Scientist: The target is an SCP domain-containing protein from Herbidospora: MIKHLVIATLAALAPALPASADPIPGHALSFHNEARAFHGTGPVEWDAALREDARWHARTCSFAPSDHDGRYGENLYVTTRQADDATVLRDAVVSWASEAAKFDVRNHRYAQDIGHYIQAIGAKTGRLGIAIADCPAGTIFGAPTKFVVARYQGAVNSAS

The starting minibinder is: MEYLSRAEALGKSKKQLKKLLKKVDKLLKESKDPEEKELIVKQGMDLMWAINFKNRNPEYEIEEEEEE

Structure prediction before any mutation:
Amino acid sequence: MIKHLVIATLAALAPALPASADPIPGHALSFHNEARAFHGTGPVEWDAALREDARWHARTCSFAPSDHDGRYGENLYVTTRQADDATVLRDAVVSWASEAAKFDVRNHRYAQDIGHYIQAIGAKTGRLGIAIADCPAGTIFGAPTKFVVARYQGAVNSAS
Amino acid sequence: MEYLSRAEALGKSKKQLKKLLKKVDKLLKESKDPEEKELIVKQGMDLMWAINFKNRNPEYEIEEEEEE
């Protein structure tokens, strides 16, 4: 009797996280892990702290790297397409993952061209946080944009 | 404006890239075709990428110190 009352009471508090209010983690993981499976790398896990750091940077509406000394990776994407979060996230991941098709052994000077590939689908990446901001006209471009910031870290850095 | 790959954009100075970004922004404001807009934005991202890459790797900048 007491055990069932405690469980039922706590379950009644669980609805504070409706899926429709923040679908980004599910979409971000799905699209990344789909791309990673195609490339033969293991899945990444969600990291809420990386997400909060990504959100802070995304809200600046500044298309520039935020981490130049950090222990984590970063991918940026921008579009004028006014689409839902799932579409924007898929387009971002496709854009980042497509850098693998541009890899050319003749062009070692441009190894940085696969930087998005290394961050998104590389074997050493284990954790992901991502955010989308709606950026007004006159911030990144003269038209309104959606700005995507992804942050990546290795699996063994710290316990979540 | 002809599309510049990331490799071609690295062959431009940061000053030239910033000028091209202003042109990208103008083209984007004038475009009415969603597919054309996506291409213009993709060019803008690659130009910004090249500027950011040169900021982190100054040895890749085109030297223009001889202007007086």
């Amino acid at each position: 009797m007491i055990k069932h009352l405690v469980i039922a009471t706590l379950a009644a508090l669980a609805p504070a996280l409706p899926a429709s209010a923040d679908p980004i983690p599910g979409h971000a993981l799905s699209f990344h892990n789909e791309a990673r499976a195609f490339h033969g790398t293991g899945p990444v896990e969600w990291d809420a702290a990386l997400r909060e750091d990504a959100r802070w940077h995304a809200r600046t509406c500044s298309f520039a790297p935020s981490d130049h000394d950090g222990r984590y990776g970063e991918n940026l994407y921008v579009t004028t397409r006014q689409a839902d979060d799932a579409t924007v996230l898929r387009d971002a991941v496709v854009s980042w993952a497509s850098e693998a098709a541009k890899f050319d052994v003749r062009n070692h000077r441009y190894a940085q061209d696969i930087g998005h590939y290394i961050q998104a689908i590389g074997a050493k990446t284990g954790r992901l946080g991502i955010a989308i901001a709606d950026c007004p006209a006159g911030t990144i471009f003269g038209a309104p944009t959606k700005f995507v910031v992804a942050r990546y870290q290795g699996a063994v850095n710290s316990a979540s | 404006m002809e599309y510049l790959s990331r490799a071609e954009a690295l062959g431009k100075s940061k000053k030239q890239l910033k000028k091209l970004l202003k042109k990208v922004d103008k083209l984007l404001k004038e475009s009415k075709d969603p597919e054309e807009k996506e291409l213009i934005v993709k060019q803008g991202m690659d130009l910004m990428w090249a500027i950011n890459f040169k900021n982190r790797n100054p040895e890749y900048e085109i030297e223009e110190e001889e202007e007086e």

All structures and binding outcomes here are computed predictions, not measurements.

With Glu38→Asp, would the binder hold the target more firmly?

Colleague: Yes, more firmly, by prediction. In the binder's third helix, Glu38 only grazes target Arg81, whereas the shorter aspartate settles against it and forms a salt bridge. That pairing probably outweighs the lost contact between binder Leu28 and target Thr80. This candidate becomes the working design.

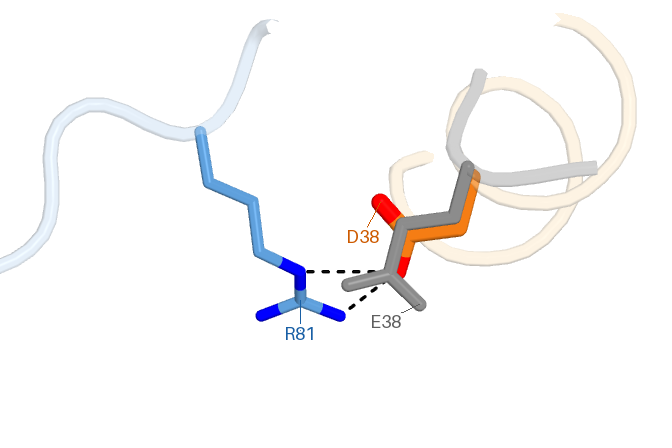
Glu38→Asp beside target Arg81, with the old side chain gray, the new one orange and target residues blue. Only one of the repeated predictions is pictured each time, with dashes for its possible hydrogen bonds; the text counts only contacts that most of the models share.

Scientist: Is Asp38→Arg enhancing, neutral or detrimental for affinity?

Colleague: Strongly detrimental, in the model. The candidate has no reliable placement on the target. The edit puts a positive charge where aspartate pairs with the positive target Arg81, so repulsion is the likely cause.

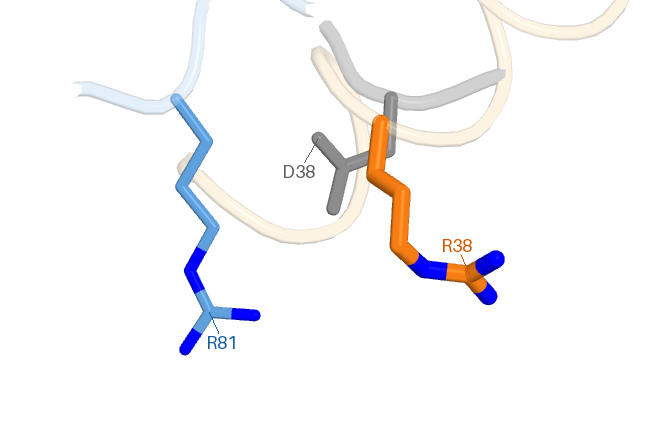
Asp38→Arg beside target Arg81.

Scientist: Assume Val41→Phe and Arg56→Gly go in together. Is binding predicted to drop?

Colleague: Yes, sharply, and no convincing complex emerges. Binder Val41 nestles against target Val78, Thr80 and Phe141, where a ring may not fit. Farther along the third helix, glycine removes the side chain that meets target Pro65 and His68, and may loosen the helix. Either edit could be responsible.

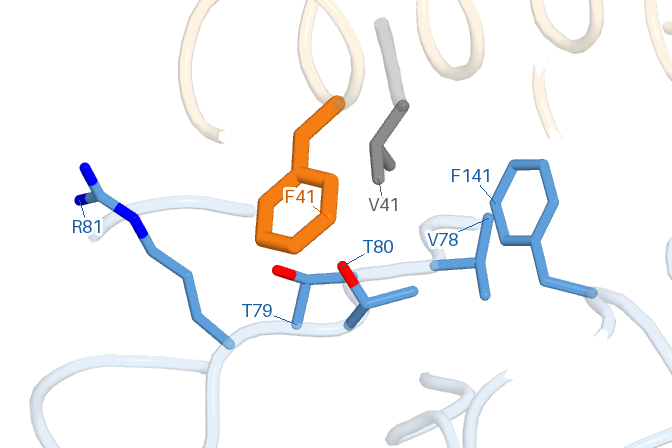
Val41→Phe among target Val78, Thr79, Thr80, Arg81 and Phe141.

Scientist: How would Asp38→Lys change the interaction?

Colleague: It is expected to weaken it greatly, leaving the binder's position uncertain. Like arginine, lysine is positive and cannot replace the salt bridge to target Arg81. Asp38 stays.

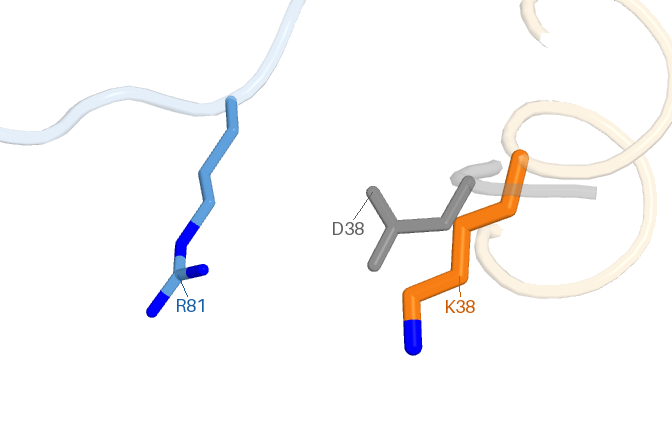
Asp38→Lys beside target Arg81.

Scientist: Is binding diminished in the Met48→Val candidate?

Colleague: Yes, predicted binding is greatly diminished, with no dependable docking. From the third helix, binder Met48 reaches target Phe63, Ile140 and Phe141. Valine is also hydrophobic, but probably too short to span that patch, and its branching near the backbone suits helices less well.

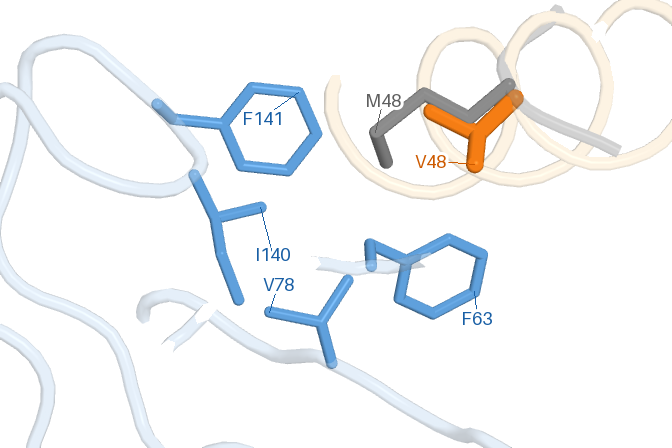
Met48→Val laid onto the earlier design's pose, with target Phe63, Val78, Ile140 and Phe141.

Scientist: Is binding worse or better with Asp38→Glu plus Met45→Thr?

Colleague: Worse, as modelled. Binder Glu38 trades the salt bridge with target Arg81 for hydrogen bonds to Thr79 and Thr80. In the same helix, Thr45 keeps methionine's contacts with target Phe63 and Val78, but meets Phe141 instead of Tyr77. The binder shifts, and its Asp25 leaves target Phe141. Since the candidate also undoes the earlier gain at position 38, threonine's own effect is unclear.

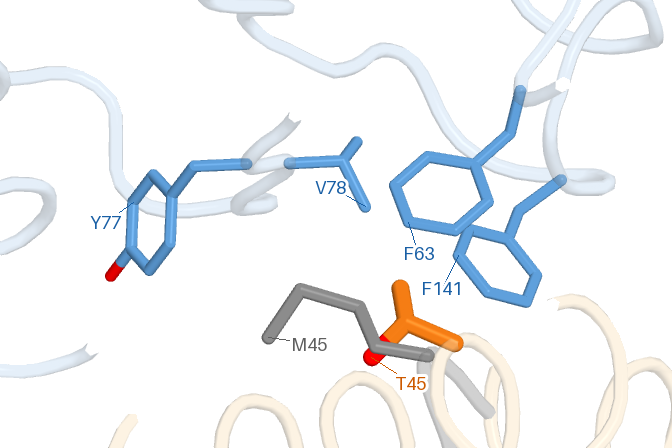
Met45→Thr among target Phe63, Tyr77, Val78 and Phe141.

Scientist: Would Arg56→Lys give a firmer hold?

Colleague: No, the predicted hold is about as firm as before. Lysine keeps the charge but gives up arginine's contacts with target Pro65 and His68, and binder Leu10 parts from target Tyr110. Those contacts seem to contribute little. The working design keeps Arg56.

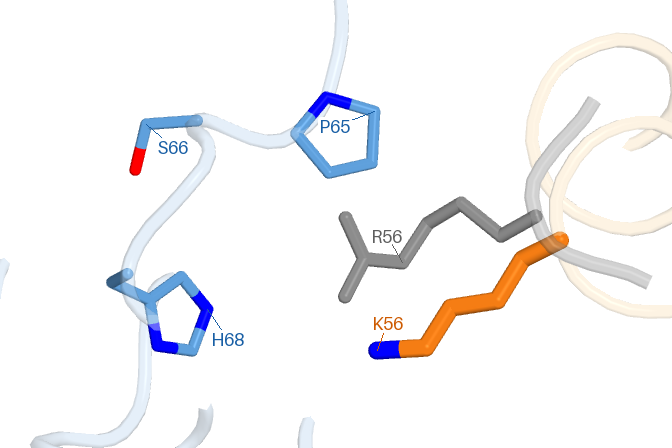
Arg56→Lys near target Pro65, Ser66 and His68.

Scientist: How would you classify Leu28→Gln with Met45→Trp?

Colleague: As highly detrimental to computed affinity, with no trustworthy bound arrangement. Leu28, in the binder's second helix, lies against target Phe141, a ring that polar glutamine should suit less. Tryptophan may crowd methionine's space at target Phe63, Tyr77 and Val78. The two effects can't be separated.

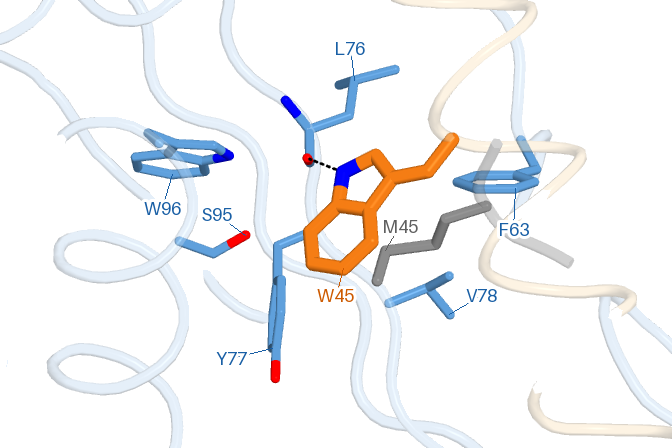
Met45→Trp among target Phe63, Leu76, Tyr77, Val78, Ser95 and Trp96.

Scientist: Suppose Arg6→Leu is introduced. Does predicted binding drop?

Colleague: Yes, steeply. In the binder's first helix, Arg6 rests on target Phe103; leucine keeps that contact and adds target Ile114, so the contacts don't explain the loss. Charge may matter, since Arg6 forms a salt bridge with target Glu99 in the starting design.

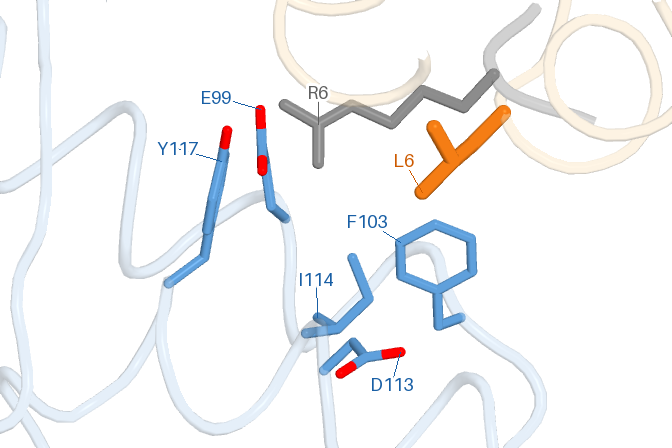
Arg6→Leu near target Glu99, Phe103, Asp113, Ile114 and Tyr117.

Scientist: What would Leu10→Pro with Val41→Phe do to the interaction?

Colleague: It would severely weaken it, according to the prediction, which finds no credible binding mode. Binder Leu10 touches target Tyr110, and proline, lacking a backbone amide hydrogen, could disrupt the first helix. Phenylalanine may again overfill the space by target Val78, Thr80 and Phe141, though neither candidate carrying it isolates that effect.

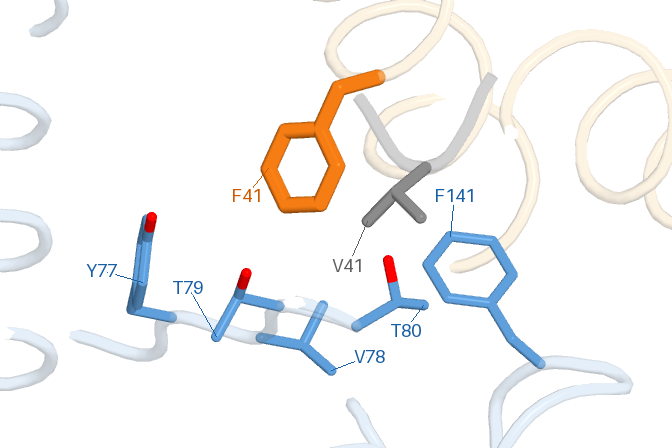
Val41→Phe among target Tyr77, Val78, Thr79, Thr80 and Phe141.

Scientist: Does Leu21→Arg diminish binding?

Colleague: No, modelled binding is enhanced. Leu21, in the binder's second helix, has no lasting target contact. The longer arginine hydrogen-bonds to the backbone of target Ile140 and lies against Phe141, plausibly anchoring that loop with both its polar tip and its hydrocarbon stem.

The binder also shifts. Its Arg6 meets target Glu99, its Lys42 forms a salt bridge with that same glutamate, and its Ala7 meets target Phe103. Meanwhile, its Val24 and Asp25 leave target Phe141, and Asp25 loses a hydrogen bond to the backbone of target Gly142. The gain may reflect this whole rearrangement. Arg21 joins Asp38 in the working design.

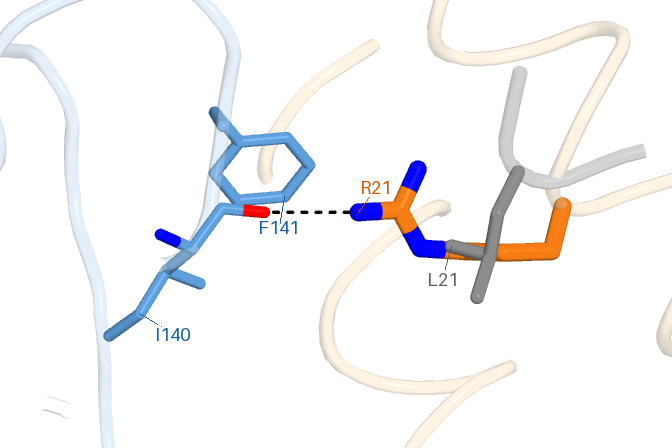
Leu21→Arg beside target Ile140 and Phe141.

Scientist: Is Val41→Ile worse or better for binding?

Colleague: Worse, by prediction. Binder Val41 now touches target Thr79, Thr80 and Phe141, and isoleucine loses Thr79. Even one extra carbon seems to fit less well. Binder Glu59 is no longer close to the like-charged target Asp113, but that apparently doesn't compensate.

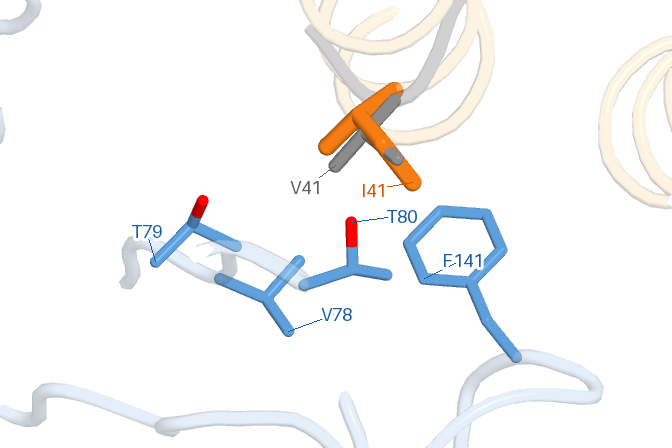
Val41→Ile among target Val78, Thr79, Thr80 and Phe141.

Scientist: With Arg21 in place, would Asp38→Lys make the binder hold more firmly?

Colleague: No, far less firmly in the model, which cannot place it with confidence. Binder Asp38 still pairs with target Arg81 after the shift, so reversing its charge probably turns attraction into repulsion here too.

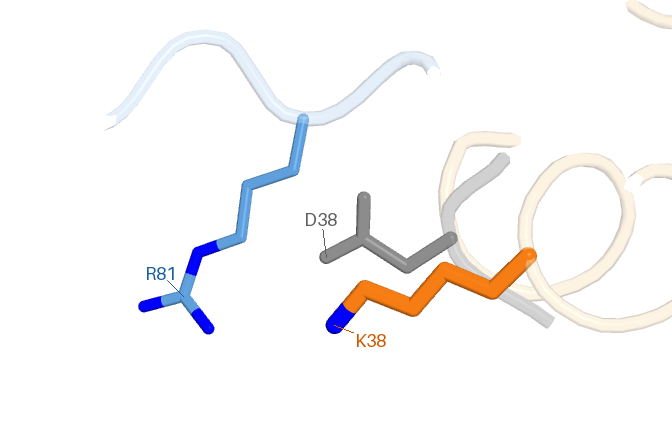
Asp38→Lys next to target Arg81.

Scientist: Is Met45→Phe enhancing, neutral or detrimental?

Colleague: Very detrimental to predicted affinity. The ring keeps target Phe63 and Val78, loses Tyr77, and adds Leu76, Phe141 and Phe147. Binder Asp38 also gains hydrogen bonds to target Thr79 and Thr80. But binder Lys42 loses its salt bridge to target Glu99, binder Met48 leaves target Ile140, and binder Asn52 loses its hydrogen bond to the backbone of target Phe63. The rigid ring seems to gain contacts at its neighbours' expense.

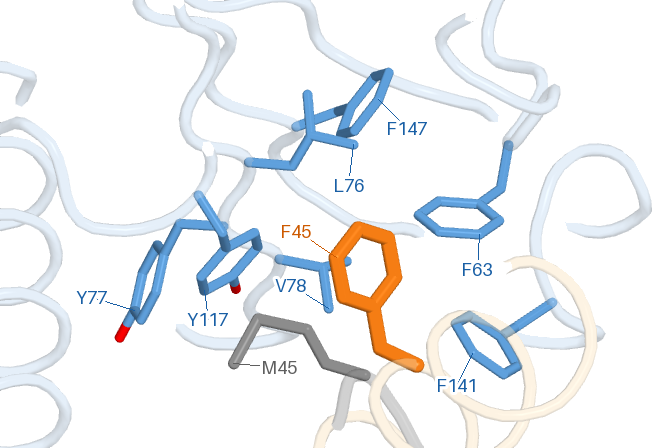
Met45→Phe among target Phe63, Leu76, Tyr77, Val78, Tyr117, Phe141 and Phe147.

Scientist: Assume Arg6→Met and Arg56→Met are combined. Is binding expected to fall?

Colleague: Yes, a long way, and the complex is poorly defined. In the working design, Arg6 contacts target Glu99 and Phe103, with a backbone hydrogen bond to Glu99, while binder Arg56 touches target Pro65. The earlier leucine result makes position 6 the likelier culprit, but both positive charges disappear together here.

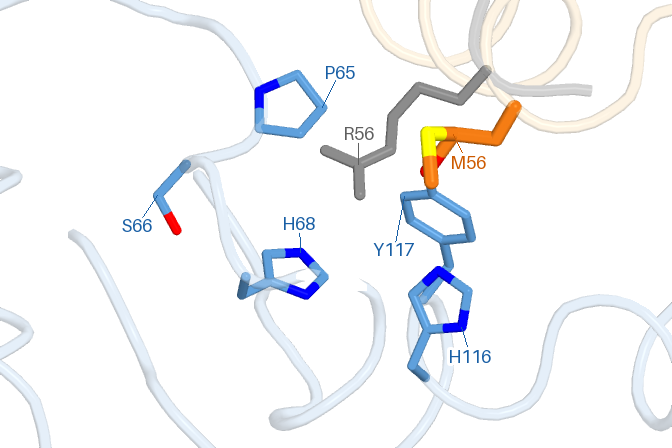
Arg56→Met near target Pro65, Ser66, His68, His116 and Tyr117.

Scientist: How would Ala7→Gly affect the interaction?

Colleague: It likely wouldn't change its predicted strength. Ala7, in the binder's first helix, touches target Phe103, while glycine only brushes target Tyr110. The binder shifts, its Leu10 leaving target Tyr110 and its Phe53 leaving target Ile114 and Tyr117, which suggests these contacts are dispensable. Ala7 stays.

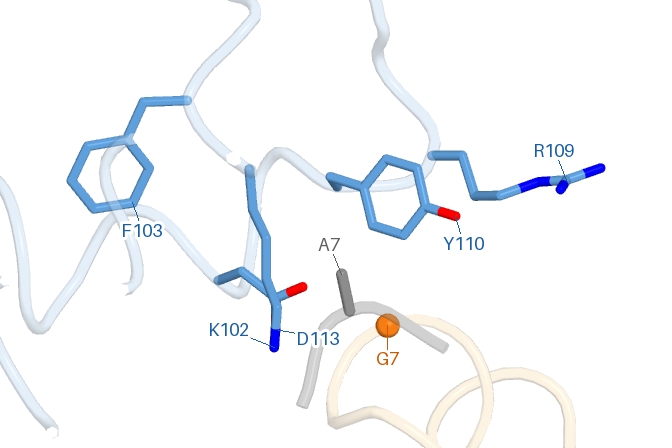
Ala7→Gly near target Lys102, Phe103, Arg109, Tyr110 and Asp113.

Scientist: Is binding diminished with Gly44→Trp and Trp49→Val?

Colleague: Yes, heavily, as computed. Both sit in the binder's third helix. Gly44 hardly reaches target Phe141, whereas tryptophan contacts it along with target Phe63, Val78 and Ile140. That bulk may displace binder Arg21, which loses target Ile140 and Phe141; binder Val41 also trades target Thr80 for Val78. At position 49, valine keeps target Tyr117 and adds a backbone hydrogen bond to it, but loses Ile114. Either edit could do the damage.

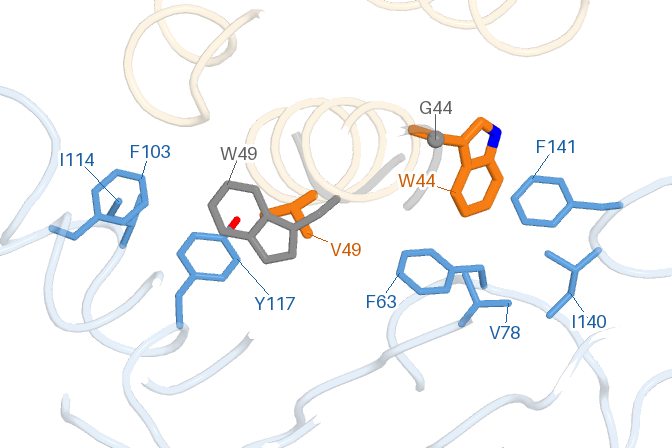
Gly44→Trp and Trp49→Val among target Phe63, Val78, Phe103, Ile114, Tyr117, Ile140 and Phe141.

Scientist: Is binding worse or better with Asn52→Tyr?

Colleague: Worse, in the prediction. From the third helix, binder Asn52 hydrogen-bonds to the backbone of target Phe63 and sits against Ala64 and Pro65. Tyrosine retains only Pro65, and binder Ala7 and Phe53 lose target Phe103 and Tyr117, respectively. A small amide probably matches this loop's backbone better than a long aromatic group.

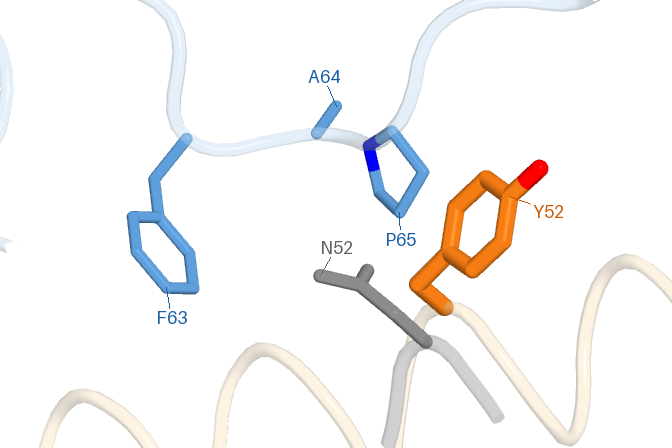
Asn52→Tyr beside target Phe63, Ala64 and Pro65.

Scientist: Would the binder hold more firmly with Lys37→Arg and Phe53→Val?

Colleague: Yes, it is predicted to. Both are in the third helix. Binder Lys37 has no consistent target contact, while arginine skims target Thr80 and Ala143. Binder Val53 keeps phenylalanine's contact with target Ile114 but not Tyr117, and binder Ala7 leaves target Phe103. These contacts don't clearly explain the gain, and neither edit can take the credit alone. Both enter the working design.

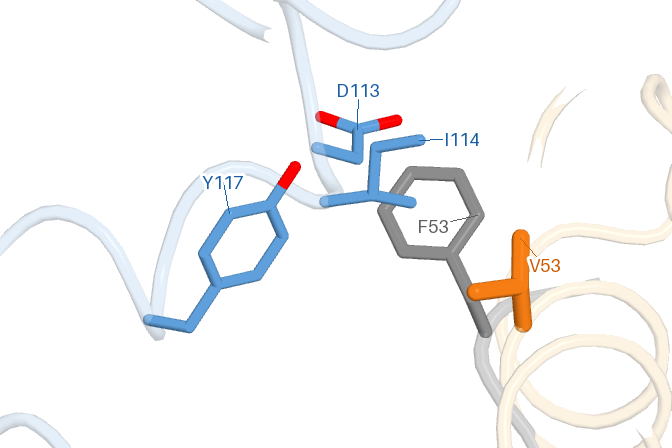
Phe53→Val near target Asp113, Ile114 and Tyr117.

Scientist: Which design is best overall?

Colleague: The one carrying Leu21→Arg, Lys37→Arg, Glu38→Asp and Phe53→Val. It has a confidently modelled interface and is predicted to bind far better than the start.

Its sequence is: MEYLSRAEALGKSKKQLKKLRKKVDKLLKESKDPEERDLIVKQGMDLMWAINVKNRNPEYEIEEEEEE

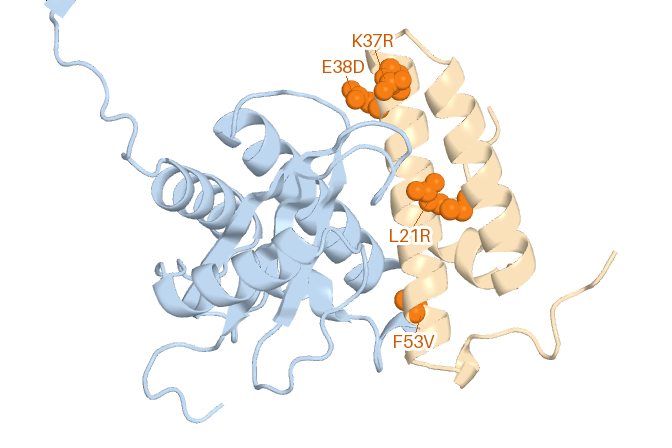
The final complex, with the target pale blue, the binder pale orange and side chains that differ from the start as orange spheres.

Scientist: What does this target want from a binder?

Colleague: The predictions favor a closely fitted hydrophobic face over target Phe63, Val78 and Phe141: a small valine at binder position 41 and flexible methionines at 45 and 48. Binder Val24 and Leu28 also cover target Phe141, and binder Trp49 lies on target Ile114 and Tyr117, though their separate contributions are unknown.

Around that face, they favor specific polar partners: binder Asp38 by target Arg81, binder Arg21 and Asn52 at the backbones of target Ile140 and Phe63, and binder Arg6 near target Glu99, which also pairs with binder Lys42.

They argue against a positive charge at binder position 38, leucine at 6, a larger side chain at 41, a shorter one at 48, and aromatic rings at 45 or 52. Extra contacts from a bulky residue are a poor guide when its neighbours lose theirs.